The target, a GrlR family regulatory protein from Sneathiella (possibly just one domain of it): MNGLYKAQFQTPFGSGSAVFVLRDGHLRGGNGALYYVGNYRLDGETFSATLKTDRHTHDLTTASVFGMDKLNVTLEGVVNGNTITFDGVANEVPDMQVQGMLERLCD

The starting binder, a 126-residue nanobody: QVQLQESGGGLVAAGGSLRLSCAASGNTLSIPAIGWYRQAPGKERELVASILRSGVSFYADSVKGRFTISRDNAKNTVYLAMASLKPEDTAVYYCAAKEIGGSLLALSNPAAYQYWGQGTQVTVSS

In silico complex, binder last:
């Protein structure tokens, strides 16, 4: 599962995308304003991850889909081929659900 | 298809304890969250506690410090340990499961959940 992934995801506040590197249980990613750092586990076809979000660039146009820049997010998902479909929550705001997918782009 | 089966309900004196179990079967790989809800007569269903596959847990304010949700992933079973029970805890308790991609609604909203058990009665006497 090591590789570069496209992420597309959505919350009640809106949708977003990012690029992630998954390597040896480490997850690193970002988009034009926000970055994501964490760890993942694969157990058969199940995917789980914990990650922290933070803002790297203060621009006028990019908002976090969580409505807050600094959060701890838990993801739970299922692997199907080159795709991981997931749900998640922001731990600090448990009413905030996220759902989305990771699609493998390359090694 | 996911099936949920509650057990452990019953009659208990105020101040007592019960442990509810929710056994999940079927295609549980796509179930990121399982929760306990309760419904007293004439009331709407309300969230008691929910737990993610990873073990991260959330509680209603009314039960914090008294109830503990936990899970055994090898058995596909979620537990609700209830202590210091009060007459106000009297209700039918339901187990519910949320499917990946099924909803963006909050886990406290029963419409977020696609699968429900039949319920188990908990009665707390004074």
């Amino acid at each position: 599962m090591n590789g570069l992934y496209k992420a597309q995801f959505q919350t009640p506040f809106g949708s977003g995308s990012a690029v992630f590197v998954l390597r040896d249980g480490h997850l690193r990613g970002g988009n034009g304003a926000l970055y994501y750092v964490g760890n993942y586990r694969l157990d058969g076809e199940t995917f789980s991850a914990t990650l922290k979000t933070d803002r790297h660039t203060h621009d006028l146009t990019t908002a976090s889909v969580f409505g807050m820049d600094k959060l701890n997010v838990t993801l739970e998902g299922v692997v199907n081929g080159n795709t991981i479909t997931f749900d998640g929550v922001a731990n600090e705001v448990p009413d905030m659900q996220v759902q989305g997918m990771l699609e493998r782009l390359c090694d | 298809q996911v099936q949920l089966q509650e057990s452990g309900g019953g009659l208990v004196a105020a101040g007592g304890s019960l442990r509810l179990s929710c056994a999940a079967s079927g295609n549980t790989l796509s179930i990121p969250a399982i929760g306990w809800y309760r419904q007293a007569p004439g009331k709407e269903r309300e969230l008691v506690a929910s737990i993610l596959r990873s073990g991260v847990s959330f509680y209603a304010d009314s039960v914090k410090g008294r109830f503990t949700i936990s899970r055994d992933n090898a058995k596909n079973t979620v537990y609700l340990a209830m202590a210091s029970l009060k007459p106000e805890d009297t209700a039918v308790y339901y187990c519910a499961a949320k499917e990946i991609g099924g909803s963006l609604l909050a886990l406290s909203n029963p419409a977020a959940y696609q699968y429900w058990g039949q319920g188990t009665q908990v009665t707390v006497s004074s």

The site lay mostly on the target's strands, with the acidic Glu76 and Asp87 prominent and Asp95 in an adjoining loop. The nanobody's CDR2 sat around Glu76, while its CDR3 reached from Gly77 across Asp87 to Gln97 and Gln99. Numbering runs sequentially along each chain, not by an antibody scheme.

All the structures and effects below are a model's predictions, plausible but never checked by experiment. Each step made one or more replacements in the nanobody and was compared with the template, meaning the best design up to that point.

With S103D, L104A and S108W in CDR3, the complex was predicted to be far less stable, and had no reliable pose. Ser103 had hydrogen-bonded through its backbone to the target's Gln99, and Leu104 had lain against Gln10, Thr11 and the Gln97 to Gln99 stretch. Losing leucine's bulk plausibly hurt, but the replacements could not be judged separately.

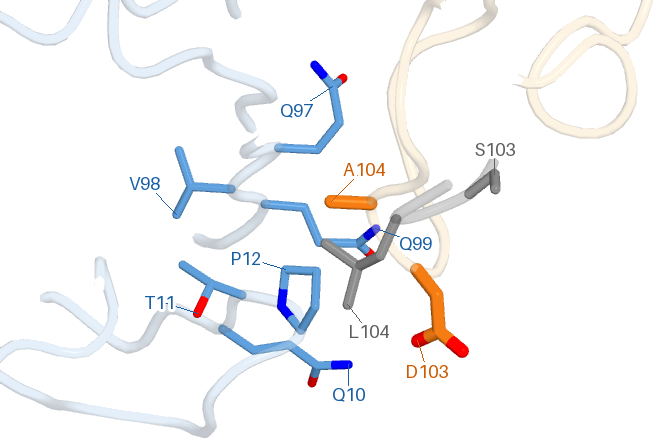
L104A and S103D laid onto the template's pose near Gln10, Thr11 and Gln99, with old side chains gray, new ones orange and target residues blue. The close-ups each come from a single predicted structure, whose polar contacts are dashed; some don't hold up in repeat predictions, and the text doesn't count them.

Next came V56S in CDR2, whose computed binding was weaker than the template's. Val56 had only grazed the target's Thr74 and Asn91, and serine grazed Thr74 alone. CDR3 even gained contacts with Gln97, so the contacts did not readily explain the decline.

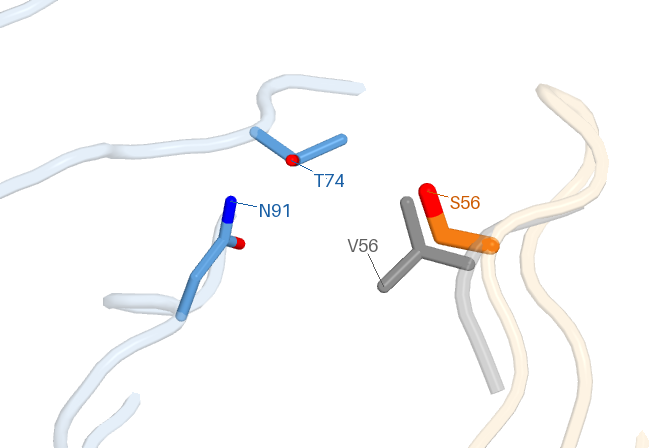
V56S beside the target's Thr74 and Asn91.

With R53F, K98N and S108R in place, the modelled target was engaged far worse, and the nanobody could not be placed with confidence. Arg53 had formed a salt bridge with the target's Glu76, and Lys98 one with Asp87. Removing both positive charges from this acidic surface was a likely cause, though no single replacement could be blamed.

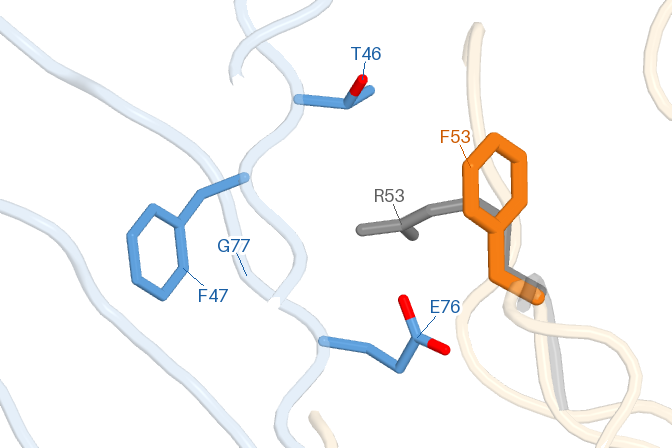
R53F laid onto the template's pose near Thr46, Phe47, Glu76 and Gly77.

Giving the binder S54Y made the predicted complex much less stable, leaving its geometry uncertain. Ser54 in CDR2 had hydrogen-bonded to the target's Glu76 through both backbone and side chain. Tyrosine also has a hydroxyl, but at the end of a long ring, probably too far out to preserve that close arrangement.

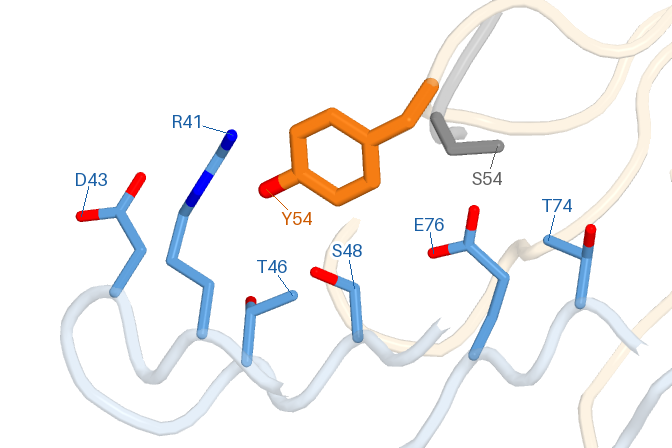
S54Y with the target's Thr46, Thr74 and Glu76.

For the R53N variant, expected binding fell far below the template's, again without a dependable pose. Besides pairing with the target's Glu76, Arg53 had rested on Thr46 and hydrogen-bonded to the backbone of Phe47 and Gly77. Asparagine can donate hydrogen bonds too, but presumably lacked the reach and charge for this job.

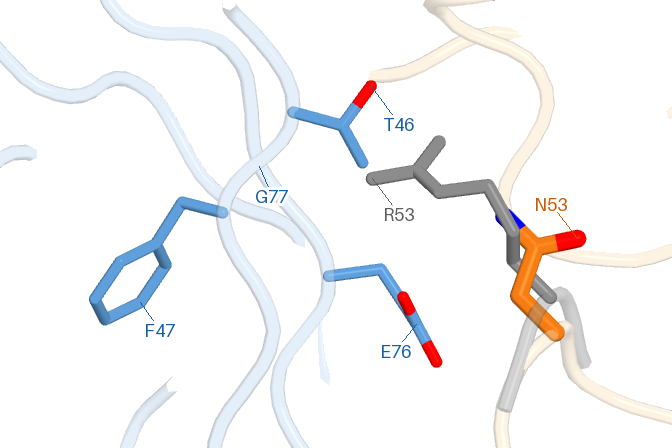
R53N near the target's Thr46, Phe47, Glu76 and Gly77.

With P32V in CDR1, the target was predicted to be engaged better, and this became the template. Valine lay against the target's Glu76 and Asp87, just as proline had. The unchanged partners left the gain unexplained, although a branched side chain on a freer backbone may have fitted more comfortably.

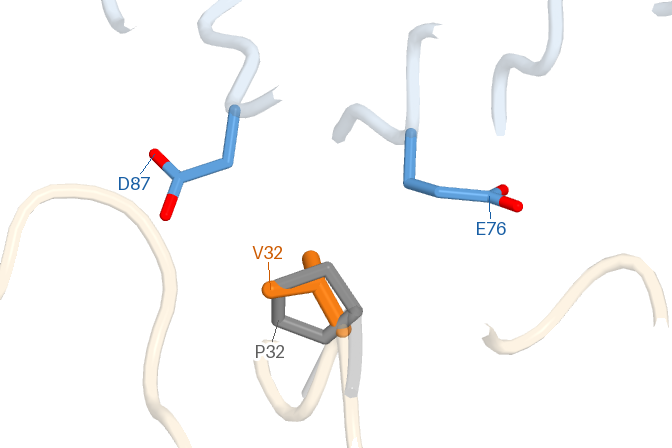
P32V against the target's Glu76 and Asp87.

Adding G101H in CDR3 gave a more stable computed complex, so it was carried forward too. Gly101 had offered only a backbone hydrogen bond to the target's Asp87. Histidine kept that bond, nestled against Thr85, Gln99 and Gly100, and hydrogen-bonded to the backbone of Phe86 and Gly100. A ring that both fills space and bonds to exposed backbone apparently outweighed the loss of the binder's Ile100 contact with Asp87 and its Ser103 bond to Gln99.

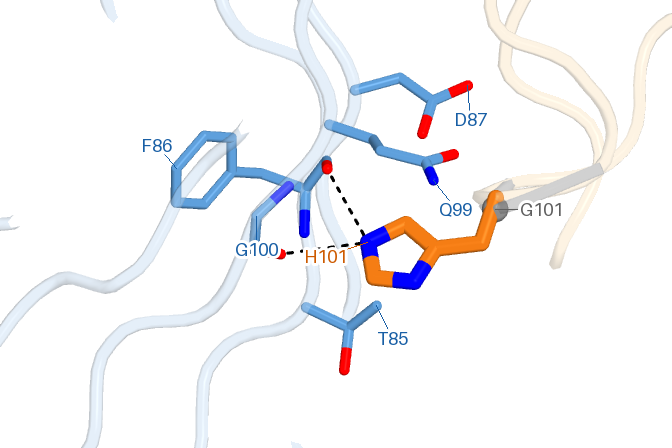
G101H among the target's Thr85, Phe86, Asp87, Gln99 and Gly100.

L104A was then assessed alone, and its predicted binding was weaker. Leu104 had covered the target's Gln10 to Pro12 and Gln97 to Gln99, whereas alanine only brushed Gln97 and Gln99. The binder's Ser103 regained its bond to Gln99, but that seemingly could not replace a large nonpolar side chain spanning both stretches.

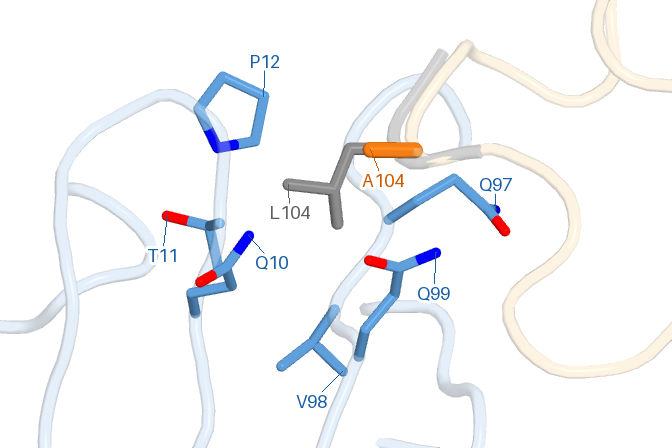
L104A facing the target's Gln10 to Pro12 and Gln97 to Gln99.

With R53Y in place, modelled engagement was worse than the template's. Tyrosine stayed against the target's Thr46 and found a hydrogen bond to Asp43, while the binder's Val56 settled onto Thr74. However, arginine's bonds to the backbone of Phe47 and Gly77 were gone, which suggested they were worth more than the new contacts.

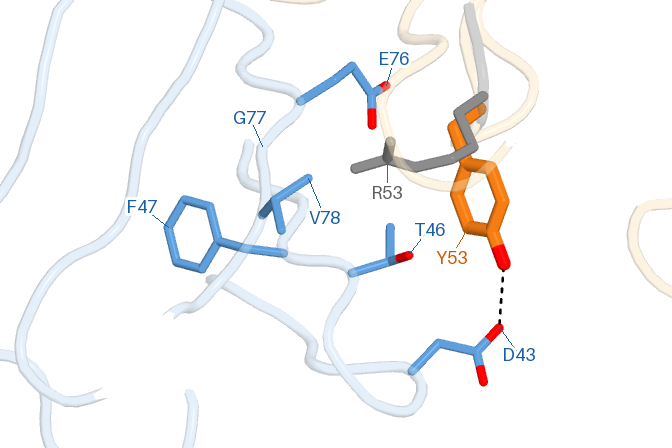
R53Y near the target's Asp43, Thr46, Phe47 and Gly77.

When the binder acquired R53K, the predicted complex was less stable. Lysine kept the positive charge, yet only skimmed the target's Thr46 and Glu76 and made neither backbone bond. Taken with asparagine and tyrosine, this pointed to arginine's long reach and flat, multi-donor guanidinium group as what mattered, beyond charge alone.

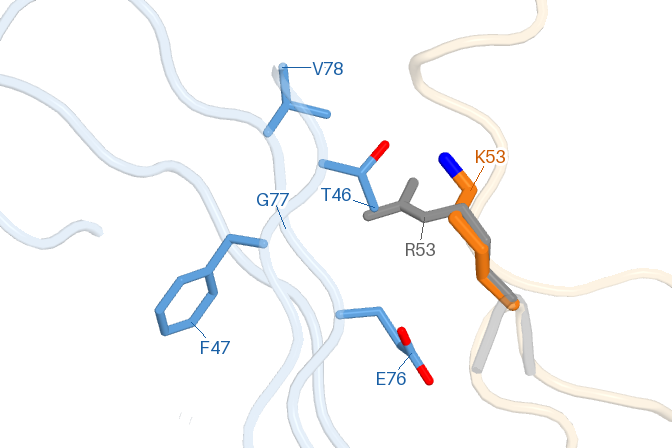
R53K near the target's Thr46, Phe47, Glu76 and Gly77.

The F58L variant, changed in CDR2, was computed to bind more weakly. Phe58 had leaned on the target's Val89, but leucine met Asp95 instead, and the binder's Leu52 lost its hold on Thr74 and Glu76. New backbone bonds from CDR3 to Asp95 did not compensate. The aromatic ring may have braced CDR2 as well as covering a nonpolar spot.

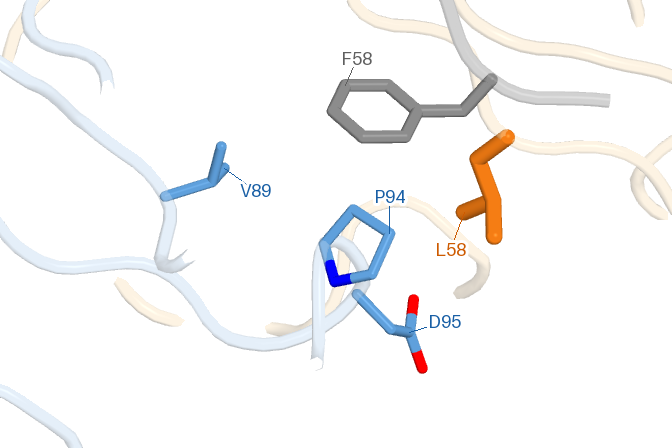
F58L with the target's Val89, Pro94 and Asp95.

With L52E, S54A and L104P together, predicted engagement was far worse, and no trustworthy pose emerged. Leu52 had contacted the target's Thr74, Glu76 and Val89, so glutamate there risked repelling Glu76. Alanine removed the hydroxyl that Ser54 offered Glu76, and proline shortened the side chain at 104 while constraining CDR3. Any of these could have contributed.

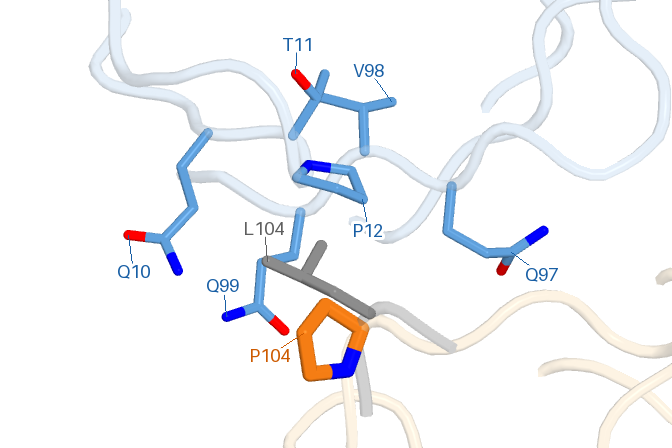
L104P laid onto the template's pose near Gln10 to Pro12 and Gln97 to Gln99.

Introducing I100Y in CDR3 left the computed complex much less stable, with the binder's placement unresolved. Ile100 had fitted against the target's Gly77, Thr85 and Phe86. A rigid, hydroxyl-tipped ring was probably too large for a space that suited an aliphatic side chain.

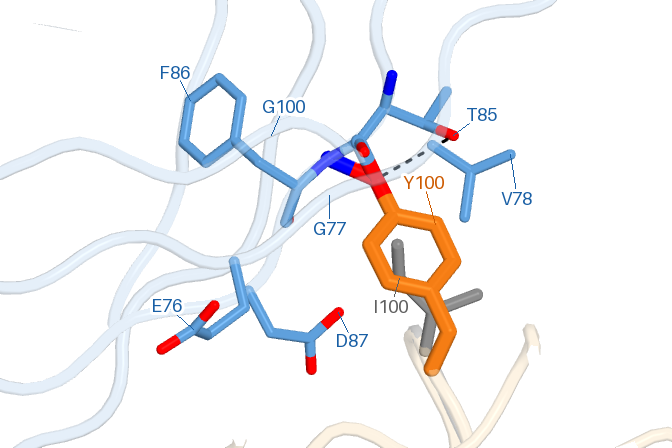
I100Y near the target's Gly77, Val78, Thr85 and Phe86.

The following step combined I100L, A106S and S108T, and expected binding was far weaker. Leu100 exchanged the target's Gly77 for Val78 and Asp87, Ser106 left Asp95 for a backbone bond to Gln97, and Thr108 kept a hydrogen bond to Asp95. Meanwhile the binder's Leu104 lost Gln10, Thr11 and Gln97, as Leu105 moved onto Gln97 and Gln99. That shift of CDR3 may have been the cost, but its cause was not isolated.

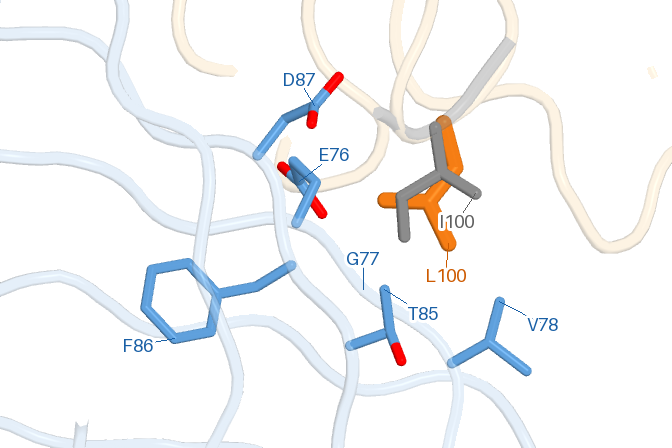
I100L with the target's Gly77, Val78, Thr85, Phe86 and Asp87.

With only A106S, the target was predicted to be engaged about as well as by the template, which stayed unchanged. Serine kept alanine's contact with the target's Asp95 and added a hydrogen bond to it. Such a bond may gain little when water can satisfy both partners equally well.

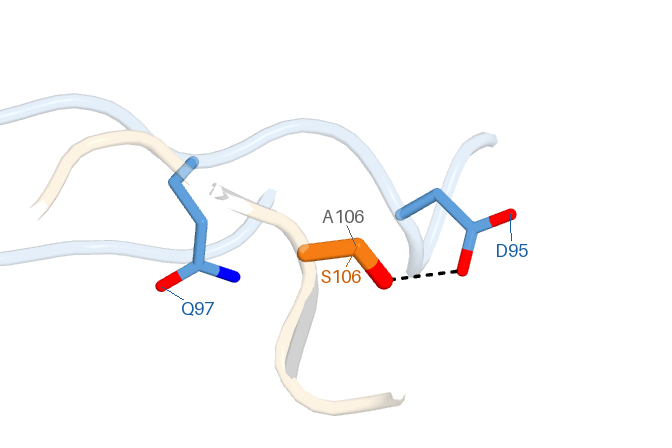
A106S beside the target's Asp95 and Gln97.

With S30R in CDR1, the modelled complex was about as stable as before, and the replacement was not kept. Serine and arginine alike made only glancing contact with the target's Val78. The added charge found no acidic partner, which probably explained its lack of effect.

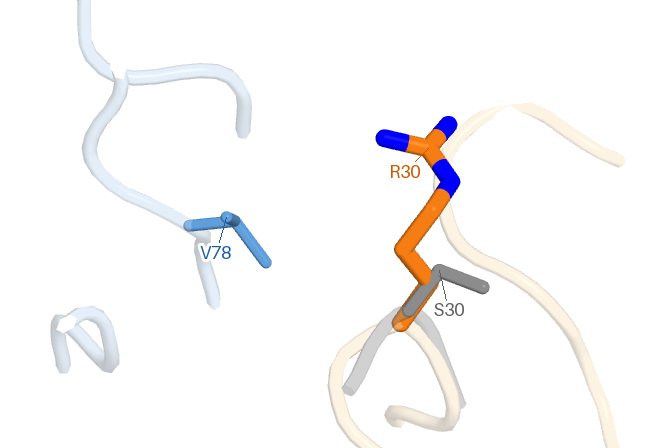
S30R near the target's Val78.

For I100L, G102K and S108R together, predicted binding was stronger, and this variant became the template. Leu100 lay against the target's Val78, Thr85, Phe86 and Asp87, while Lys102, like the glycine before it, hardly reached Gln99. Arg108 rested on Asp95 and turned serine's hydrogen bond into a salt bridge. That pairing was an attractive explanation, but it was not tested alone. Since I100L had also appeared in a much poorer combination, its own value remained unclear.

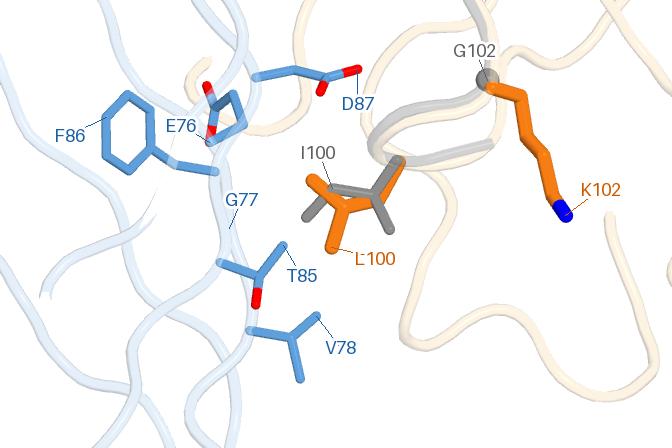
I100L and G102K, with the target's Val78, Thr85, Phe86 and Asp87.

With I34T in CDR1, computed engagement matched the template's, and the replacement was left out. Neither isoleucine nor threonine made lasting contact with the target, consistent with a position outside the interface.

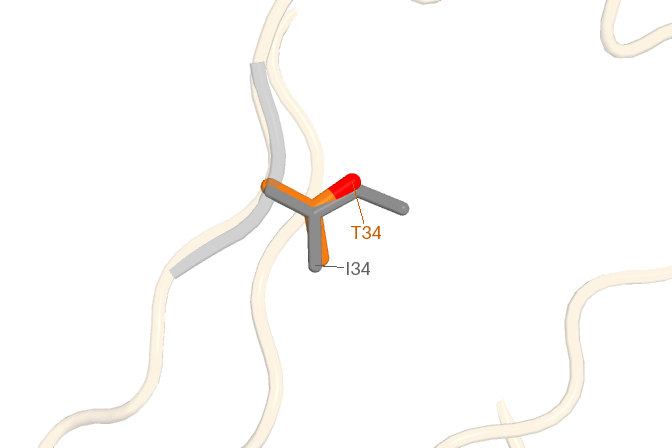
I34T, with no target residue close enough to be drawn.

The best design overall carried P32V, I100L, G101H, G102K and S108R. It was predicted to bind far better than the starting nanobody, with a confidently modelled interface.

Its sequence: QVQLQESGGGLVAAGGSLRLSCAASGNTLSIVAIGWYRQAPGKERELVASILRSGVSFYADSVKGRFTISRDNAKNTVYLAMASLKPEDTAVYYCAAKELHKSLLALRNPAAYQYWGQGTQVTVSS

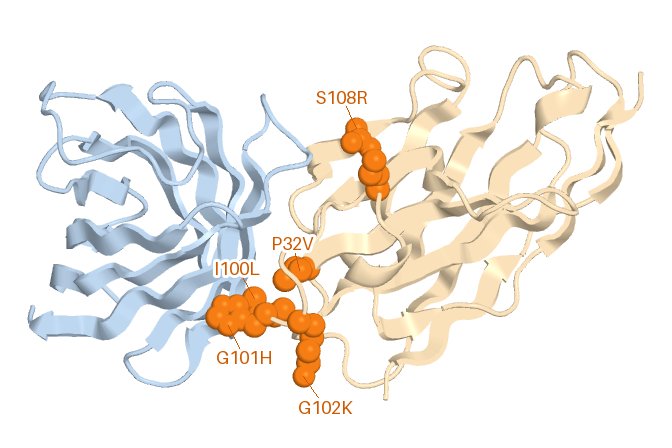
The whole final complex, with the target pale blue, the binder pale orange and side chains that differ from the start as orange spheres.

For this target, the predictions favored a CDR2 anchored around Glu76. That meant the binder's Arg53 reaching the target's backbone at Gly77, a small Ser54 bonding to Glu76, and an aromatic Phe58 over Val89, supported by nonpolar Leu52 and Val56. Nearby in CDR1, valine was preferred to proline at 32.

In CDR3, they favored an aliphatic residue at 100, a histidine at 101 bonding to the target's backbone at Phe86 and Gly100, and a full-sized leucine at 104 spanning Gln10 and Thr11 to Gln99. The binder's Lys98 and Arg108 paired with the target's Asp87 and Asp95, although neither was varied alone.

They disfavored tyrosine at binder positions 54 and 100, smaller side chains at 56, 58 and 104, and every substitute tried for Arg53, even lysine. An extra charge at 30 or an extra hydrogen bond at 106 brought no predicted benefit.